# Antibody mutations against a putative iron-only hydrogenase system regulator

The target was a putative iron-only hydrogenase system regulator from Bacillota: MKNVAIMAIIVENRDSVEKINSILHEYREFIIGRMGLPYNEKNISIISIILDAPKDKIDELSAKIGEIQHVKSNTLY

The starting Fv, with heavy (HC) and light (LC) chains each numbered sequentially: VH: QVQLVQSGAEVKKPGSSVKVSCKASGGTSGIGDISWVRQAPGQGLEWMGGIDDLYGIANYAQKFQGRVTITADESTSTAYMELSSLRSEDTAVYYCARENWILNASDFWGQGTLVTVSS VL: DIQMTQSPSSLSASVGDRVTITCRASQSISSYLNWYQQKPGKAPKLLIYAASILQSGVPSRFSGSGSGTDFTLTISSLQPEDFATYYCQQTYGLPWTFGQGTKVEIK

Computed backbone of the complex, before any changes:
């Protein structure tokens, strides 16, 4: 069973951007929408992705992103 | 580190076509989103079009609409740009560039491919 | 199409000089403005994205500012390796467009 979800990702250390991009690429078949916004005023990068995937894949992605220091994420199902 | 390696220089006659390749290596992100930018001798940079890795949708600058075709082969991590009905003013260096959708910028560039159109 | 106009088209400067290059958009592009450096015979290299954010590995003597329609690239103390052509680029709306370039030459 596939779920539609929105994952918000706040990157507080811009050095992590390439690692996040690499991880998201592994799940690209489940990503149906994406947006990135570097926001220098707060020294962050804002990422939003829309997923259509089995819940275990969404949870797996969320866990991998959560392992990265100075990265905050949350998923809305 | 991501590297983009382009095919070699070409000499073409007017009215013919050229197809330039751009192979990505050294990263785990696949080919990614690719733009094609050209530069005529002594001139500035001109964006021709690009292809989205996620949707496979190509977009073209109006000037090149109908003459340019941009494609990608994810299995070989290679993008292609084909320009048809070549004219002498198409003589330029053609660059591929990786578009980083998180930065909204072209963060890696190929070495460029000189295409010379002469009779 | 969004027109990007750089000023000046060229300049001569000495090592150690402060160099300022401007870029003006024909409509507001928010902060979707990038700066690239290109040396003769080489591909462009990203310096600054989102108007003011330095790309990894770019020396801190480079800085960018501005939003809306008016943007500035500043080199605080010009070095020998900075003699190059600089381009601004907007990524607010397709087609992406570049300024015409600013050539920075040895005085």
């Amino acid at each position: 069973m596939k779920n539609v979800a929105i994952m918000a990702i706040i990157v507080e250390n811009r050095d992590s951007v390439e690692k996040i991009n690499s991880i998201l690429h592994e799940y690209r078949e489940f990503i149906i929408g994406r947006m990135g916004l570097p926001y220098n005023e707060k020294n962050i990068s804002i990422i939003s992705i829309i997923l259509d995937a089995p819940k275990d894949k969404i949870d797996e992605l969320s866990a991998k992103i959560g392992e990265i220091q100075h990265v905050k994420s949350n998923t809305l199902y | 580190q991501v590297q983009l390696v382009q095919s070699g220089a070409e000499v073409k006659k007017p009215g013919s076509s050229v197809k330039v390749s751009c192979k990505a290596s050294g990263g785990t992100s696949g080919i990614g989103d690719i733009s094609w930018v050209r530069q005529a001798p002594g001139q500035g940079l001109e964006w021709m079009g690009g292809i989205d890795d996620l949707y496979g949708i190509a977009n073209y600058a109006q000037k090149f609409q109908g003459r340019v075709t941009i494609t990608a082969d994810e299995s070989t991590s290679t993008a292609y740009m084909e320009l048809s009905s070549l004219r002498s003013e198409d003589t330029a260096v053609y660059y591929c560039a990786r578009e980083n959708w998180i930065l909204n910028a072209s963060d890696f560039w190929g070495q460029g491919t000189l295409v010379t159109v002469s009779s | 199409d969004i027109q990007m106009t750089q000023s000046p088209s060229s300049l001569s400067a000495s090592v150690g000089d402060r160099v300022t290059i401007t870029c003006r958009a024909s409509q507001s592009i928010s902060s979707y403005l990038n700066w690239y450096q290109q040396k003769p015979g080489k591909a462009p290299k990203l310096l600054i994205y989102a108007a003011s954010i330095l790309q990894s590995g770019v020396p801190s003597r480079f800085s960018g500012s501005g939003s809306g329609t008016d943007f500035t690239l500043t080199i605080s103390s010009l070095q020998p390796e900075d003699f190059a052509t600089y381009y601004c680029q907007q990524t607010y709306g397709l087609p992406w467009t570049f300024g015409q370039g600013t050539k920075v030459e040895i005085k």

All structures and binding effects here are computed predictions, not experimental measurements.

## CDR-H3 and the neighboring heavy-chain loops

The first trial, HC W101Y, replaced a tryptophan that hydrogen-bonded to the target's Asn21 and packed against Leu24, Arg34, Met35, Gly36 and Ile47. As a result, predicted affinity fell. Tyrosine kept only the Arg34–Gly36 stretch, apparently too small to bridge helix and strands as the indole had.

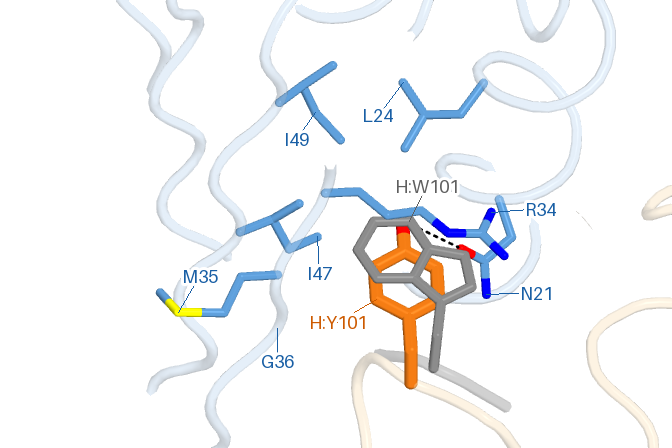
HC W101Y near target Asn21, Leu24 and Arg34, with the old side chain gray, the new one orange and target residues blue. Each close-up shows one of several predicted models, with close polar atoms joined by dashes; the text follows the consensus of the predictions, so the two can differ.

HC L103Q changed a leucine resting on the target's Val17. This variant was predicted to bind about as well as the parent and was not kept. Glutamine merely grazed Pro38, suggesting that the Val17 contact was worth little.

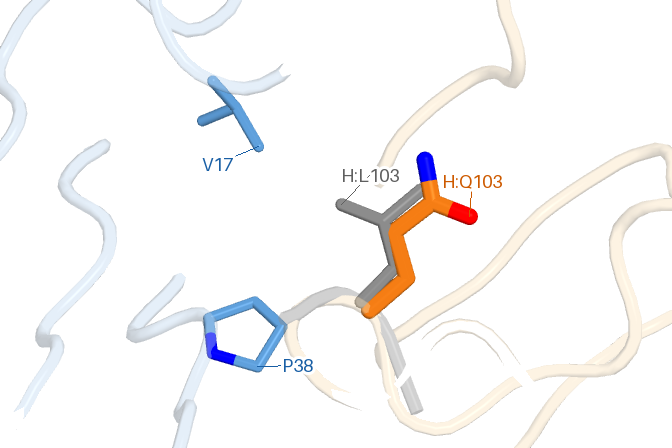
HC L103Q with target Val17 and Pro38.

In HC G30Q+Y55F+N100M, the glycine had brushed the target's His25, the tyrosine had packed on Ile32 and hydrogen-bonded to its backbone, and the asparagine had brushed Glu18. When these were modeled, the complex was greatly destabilized. No reliable pose emerged, and no single mutation could be blamed.

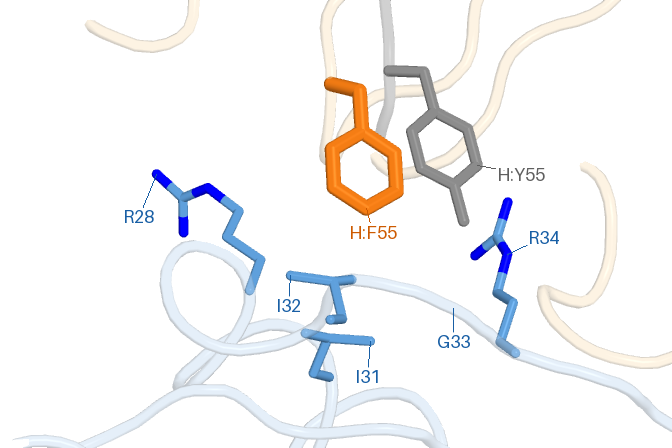
HC Y55F with target Ile31, Ile32 and Arg34.

HC L54K+L103P+D107E altered the leucine on the target's Ile31 and Arg34, the leucine on Val17, and an aspartate near the like-charged Glu18. It left the Fv a much weaker predicted binder, without a dependable pose. Lysine near Arg34 or proline in the loop might have been responsible.

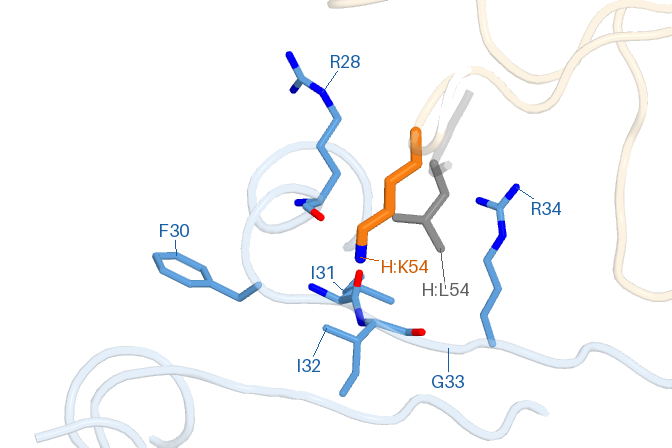
HC L54K, laid onto the parent's pose, with target Arg28, Ile31 and Arg34.

HC W101H returned to the tryptophan spanning the target's Asn21, Leu24 and strands. Predicted affinity dropped sharply, and the Fv could not be placed confidently. Together with the tyrosine result, this suggested that the site needed a large, mostly nonpolar ring.

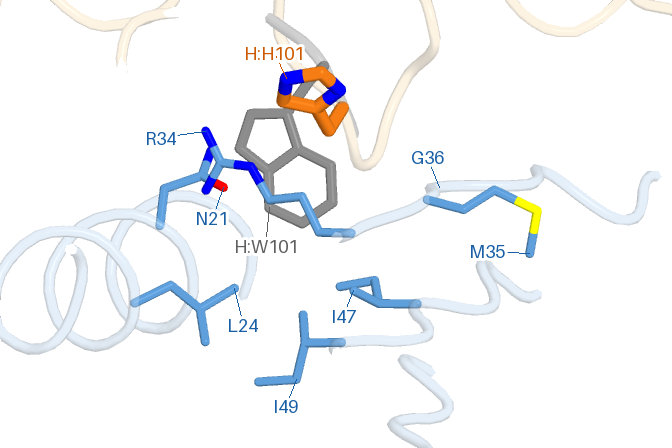
HC W101H with target Asn21, Leu24, Met35 and Ile47.

## The edges near Ile32, Pro38 and His25

HC Y55N removed the tyrosine that packed on the target's Ile32 and bonded to its backbone. The variant was predicted to bind better and became the parent. Asparagine made no steady target contact, so the contacts did not explain the gain.

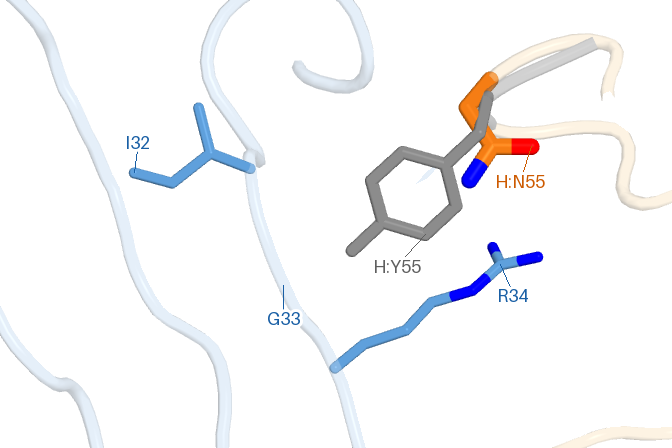
HC Y55N with target Ile32, Gly33 and Arg34.

LC A50T replaced an alanine that lay on the target's Pro38 and made a backbone hydrogen bond to Asn40. In the model, the complex was destabilized. Threonine kept both contacts, but HC Asn104 lost its hydrogen bond to the Gly36 backbone, so the cost may have been indirect.

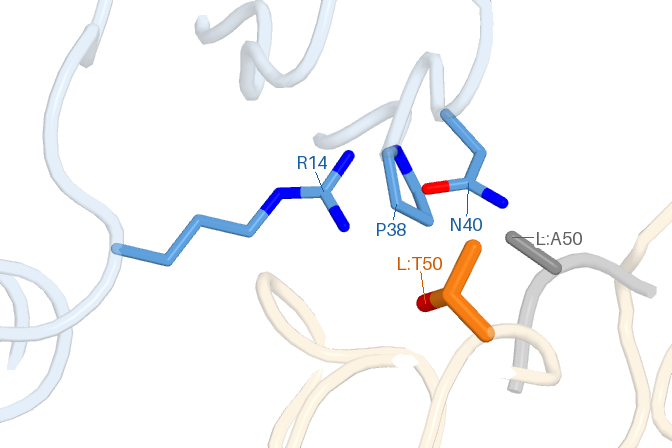
LC A50T with target Arg14, Pro38 and Asn40.

HC S29P+G30N+L103A changed a serine hydrogen-bonded to the target's Glu18 and His25, the glycine beside His25, and a leucine now only skimming Val17 and Pro38. It left a weaker predicted binder. HC Asn30 bonded to His25 and HC Leu54 reached Arg28, but the proline made no steady contact, the alanine only grazed Pro38, and HC Thr28 lost its bond to Ser22. Proline may have distorted CDR-H1, though it was not tested alone.

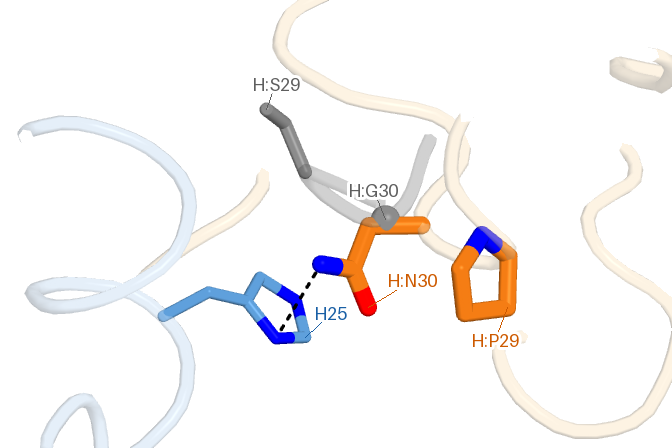
HC S29P and G30N by target His25, with the parent laid onto the new pose.

HC S29R changed only that serine, with its bonds to the target's Glu18 and His25. Predicted affinity was neither gained nor lost, and the parent stood. Arginine kept the backbone bond to His25 and packed against it, perhaps offsetting the lost Glu18 bond and the loss of HC Thr28's bond to Ser22.

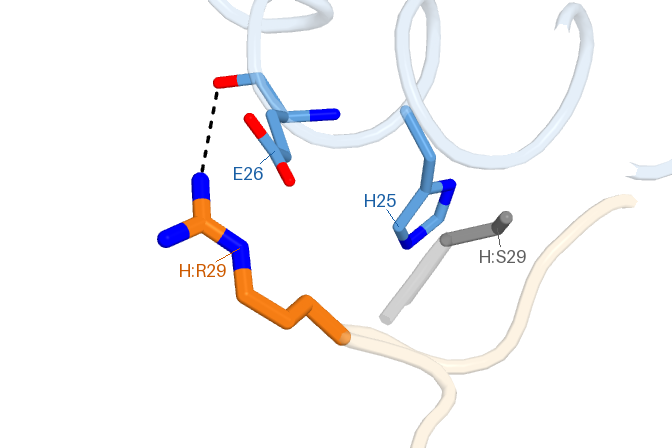
HC S29R by target His25 and Glu26, with the parent laid onto the new pose.

## Around Arg34 and the target helix

HC D52I+L103F with LC Y49A replaced an aspartate salt-bridged to the target's Arg34, the leucine skimming Val17 and Pro38, and a tyrosine packed on Pro38. This variant was predicted to bind far worse, with no trustworthy pose. Giving up both a charge pair and aromatic packing was a plausible cause.

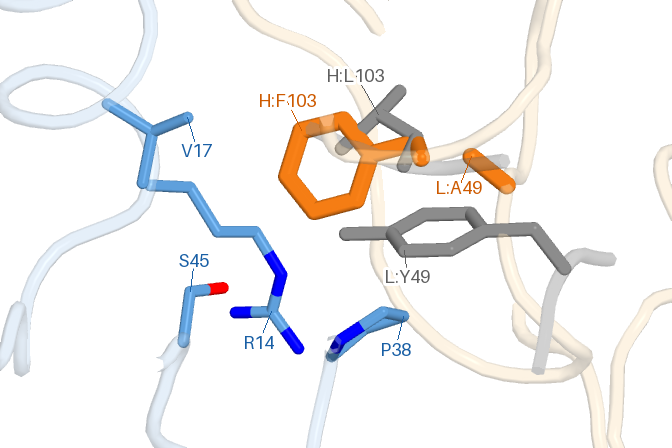
HC L103F and LC Y49A with target Arg14, Val17 and Pro38.

HC T28L+L54I+I102D changed a threonine hydrogen-bonded to the target's Ser22, the leucine on Ile31 and Arg34, and an isoleucine against Val17, Asn21 and Ile47. The modeled complex was severely destabilized, and its pose was uncertain. I suspected the carboxylate placed against Val17 and Ile47, but the trial did not isolate it.

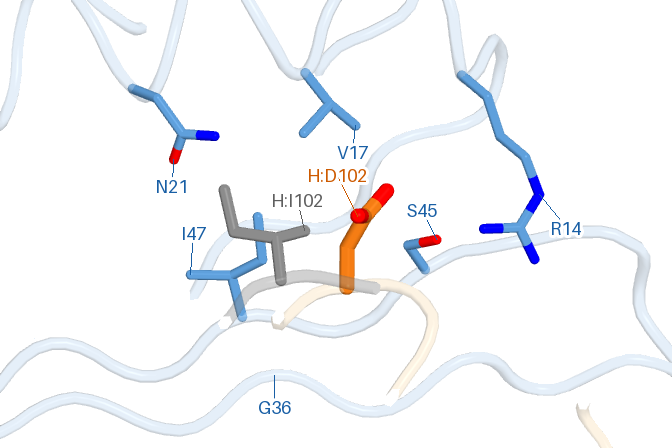
HC I102D with target Val17, Asn21 and Ile47.

HC S29Q revisited the serine bonded to the target's Glu18 and His25. It left an equally good predicted binder and was not adopted. Glutamine preserved both bonds and added packing on Asn21, so this position seemed tolerant of longer polar side chains.

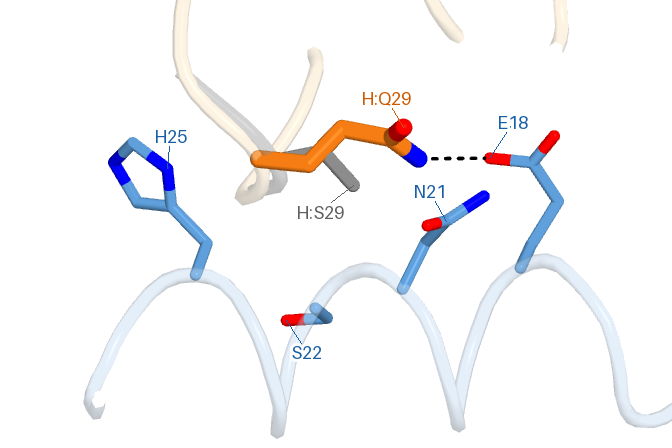
HC S29Q with target Glu18, Asn21 and His25.

HC T28P+G30E+L54M altered the residues touching the target's Ser22, His25, and Ile31 and Arg34, respectively. Predicted affinity hardly moved, and the parent stayed. Glutamate packed on His25, and methionine on Leu24, Arg28 and Arg34, while proline only grazed Ser22 and HC Ser29 lost its His25 bond. Gains and losses may have canceled.

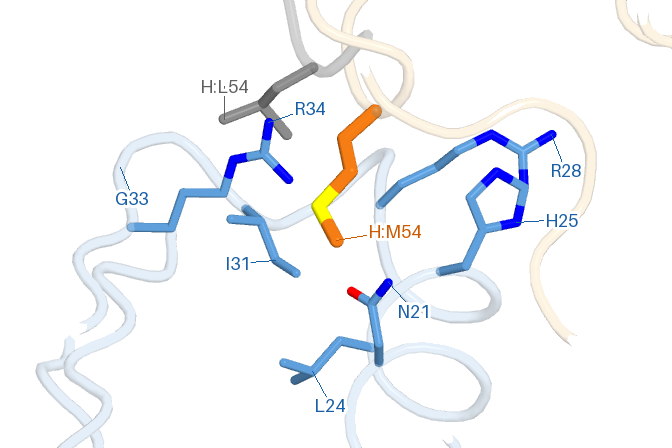
HC L54M with target Leu24, Arg28 and Arg34.

HC I102L swapped the isoleucine against the target's Val17, Asn21 and Ile47 for its isomer. The variant was predicted to bind worse. Leucine touched the same residues, so the contacts offered no explanation, although isoleucine's β-branched shape may have fitted better.

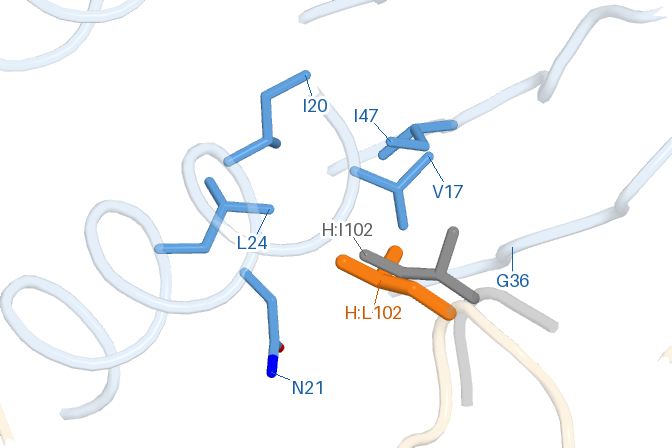
HC I102L with target Val17, Asn21 and Ile47.

## CDR-H1 and the strand leading to Pro38

HC I31F replaced an isoleucine with no steady target contact. When it was modeled, the complex was greatly stabilized, and this became the parent. Phenylalanine packed against the target's Leu24, His25, Arg28, Ile31 and Arg34, and its backbone hydrogen-bonded to Asn21. The ring probably filled unused space between helix and strand, against nonpolar side chains and the arginines' aliphatic stems. HC Ser29 also took over the Ser22 bond from HC Thr28.

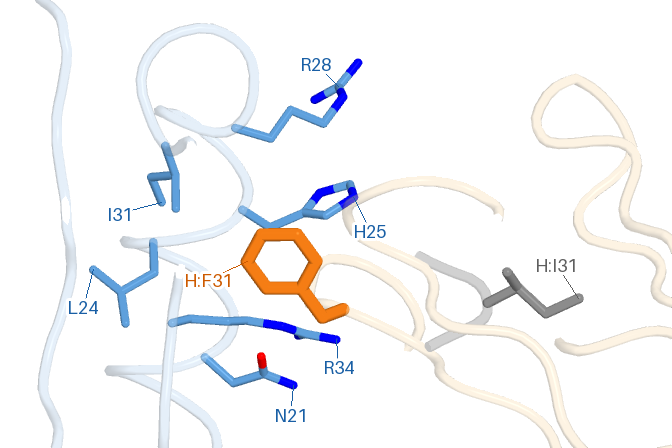
HC I31F with target Leu24, His25, Arg28 and Arg34, the parent laid onto the new pose.

In HC G32I+N104K with LC T91S, only the asparagine had steadily touched the target, bonding to the Gly36 backbone. The combination left a stronger predicted binder and was carried forward. Lysine traded that bond for packing on Leu37 and Pro38, and LC Tyr32 also reached Pro38, while HC Asn100 lost a bond to Glu18 and HC Ile102 left Asn21. The added packing may have helped, but the new isoleucine and serine, though without steady target contacts, could have shaped their loops.

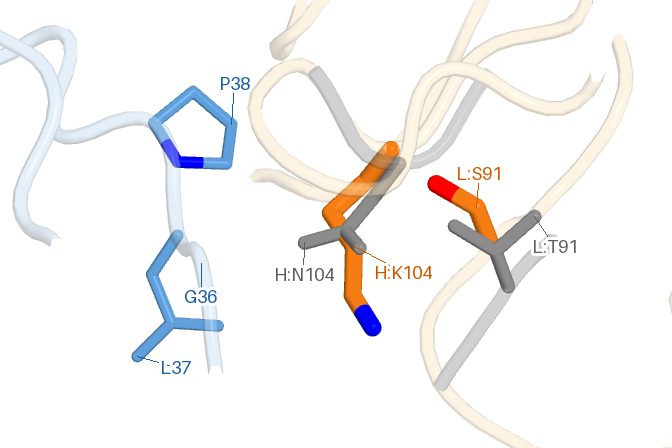
HC N104K and LC T91S with target Gly36, Leu37 and Pro38.

LC A50V changed the alanine touching the target's Pro38 and Asn40. Predicted affinity was essentially unchanged, so the parent was retained. Valine added packing on Asn40, and HC Lys104 and LC Tyr32 gained bonds to the target backbone, but LC Tyr49 left Pro38 and LC Ile53 left Asn40. Threonine's earlier penalty may thus have reflected polarity more than size, although the parents differed.

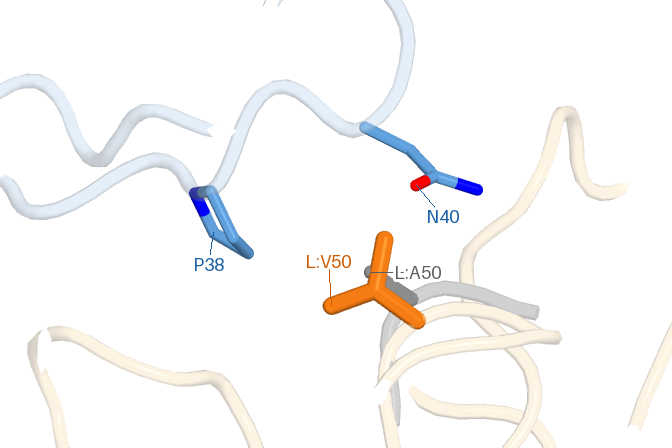
LC A50V with target Pro38 and Asn40.

## The whole interface

The best design carried HC I31F+G32I+Y55N+N104K and LC T91S, and was predicted to bind far better than the start, in a confident pose: VH: QVQLVQSGAEVKKPGSSVKVSCKASGGTSGFIDISWVRQAPGQGLEWMGGIDDLNGIANYAQKFQGRVTITADESTSTAYMELSSLRSEDTAVYYCARENWILKASDFWGQGTLVTVSS VL: DIQMTQSPSSLSASVGDRVTITCRASQSISSYLNWYQQKPGKAPKLLIYAASILQSGVPSRFSGSGSGTDFTLTISSLQPEDFATYYCQQSYGLPWTFGQGTKVEIK

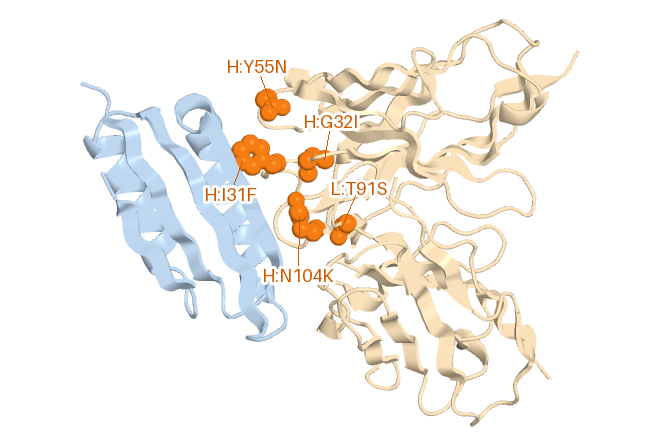
The final complex, target pale blue and binder pale orange, with side chains that differ from the start as orange spheres.

The predictions favored large aromatics between the target's helix and strands: tryptophan at HC 101 and phenylalanine at HC 31, both against Leu24 and Arg34. Beside them, isoleucine was preferred at HC 102, on Val17 and Ile47.

Acidic residues met the target's arginines, with HC Asp33 and Asp52 on Arg34 and HC Asp53 and Glu74 on Arg28, though none was tested alone. The Leu37–Pro38 patch was covered by HC Lys104, LC Tyr32, LC Tyr49 and a small nonpolar residue at LC 50. HC 29 and HC 103 each accepted glutamine, and HC 55 did better as asparagine than as a contacting tyrosine.

The predictions argued against smaller rings at HC 101, leucine at HC 102 and threonine at LC 50. Less certainly, since these came in combinations, they disfavored a charge at HC 102, lysine near Arg34 and removal of the HC Asp52 salt bridge.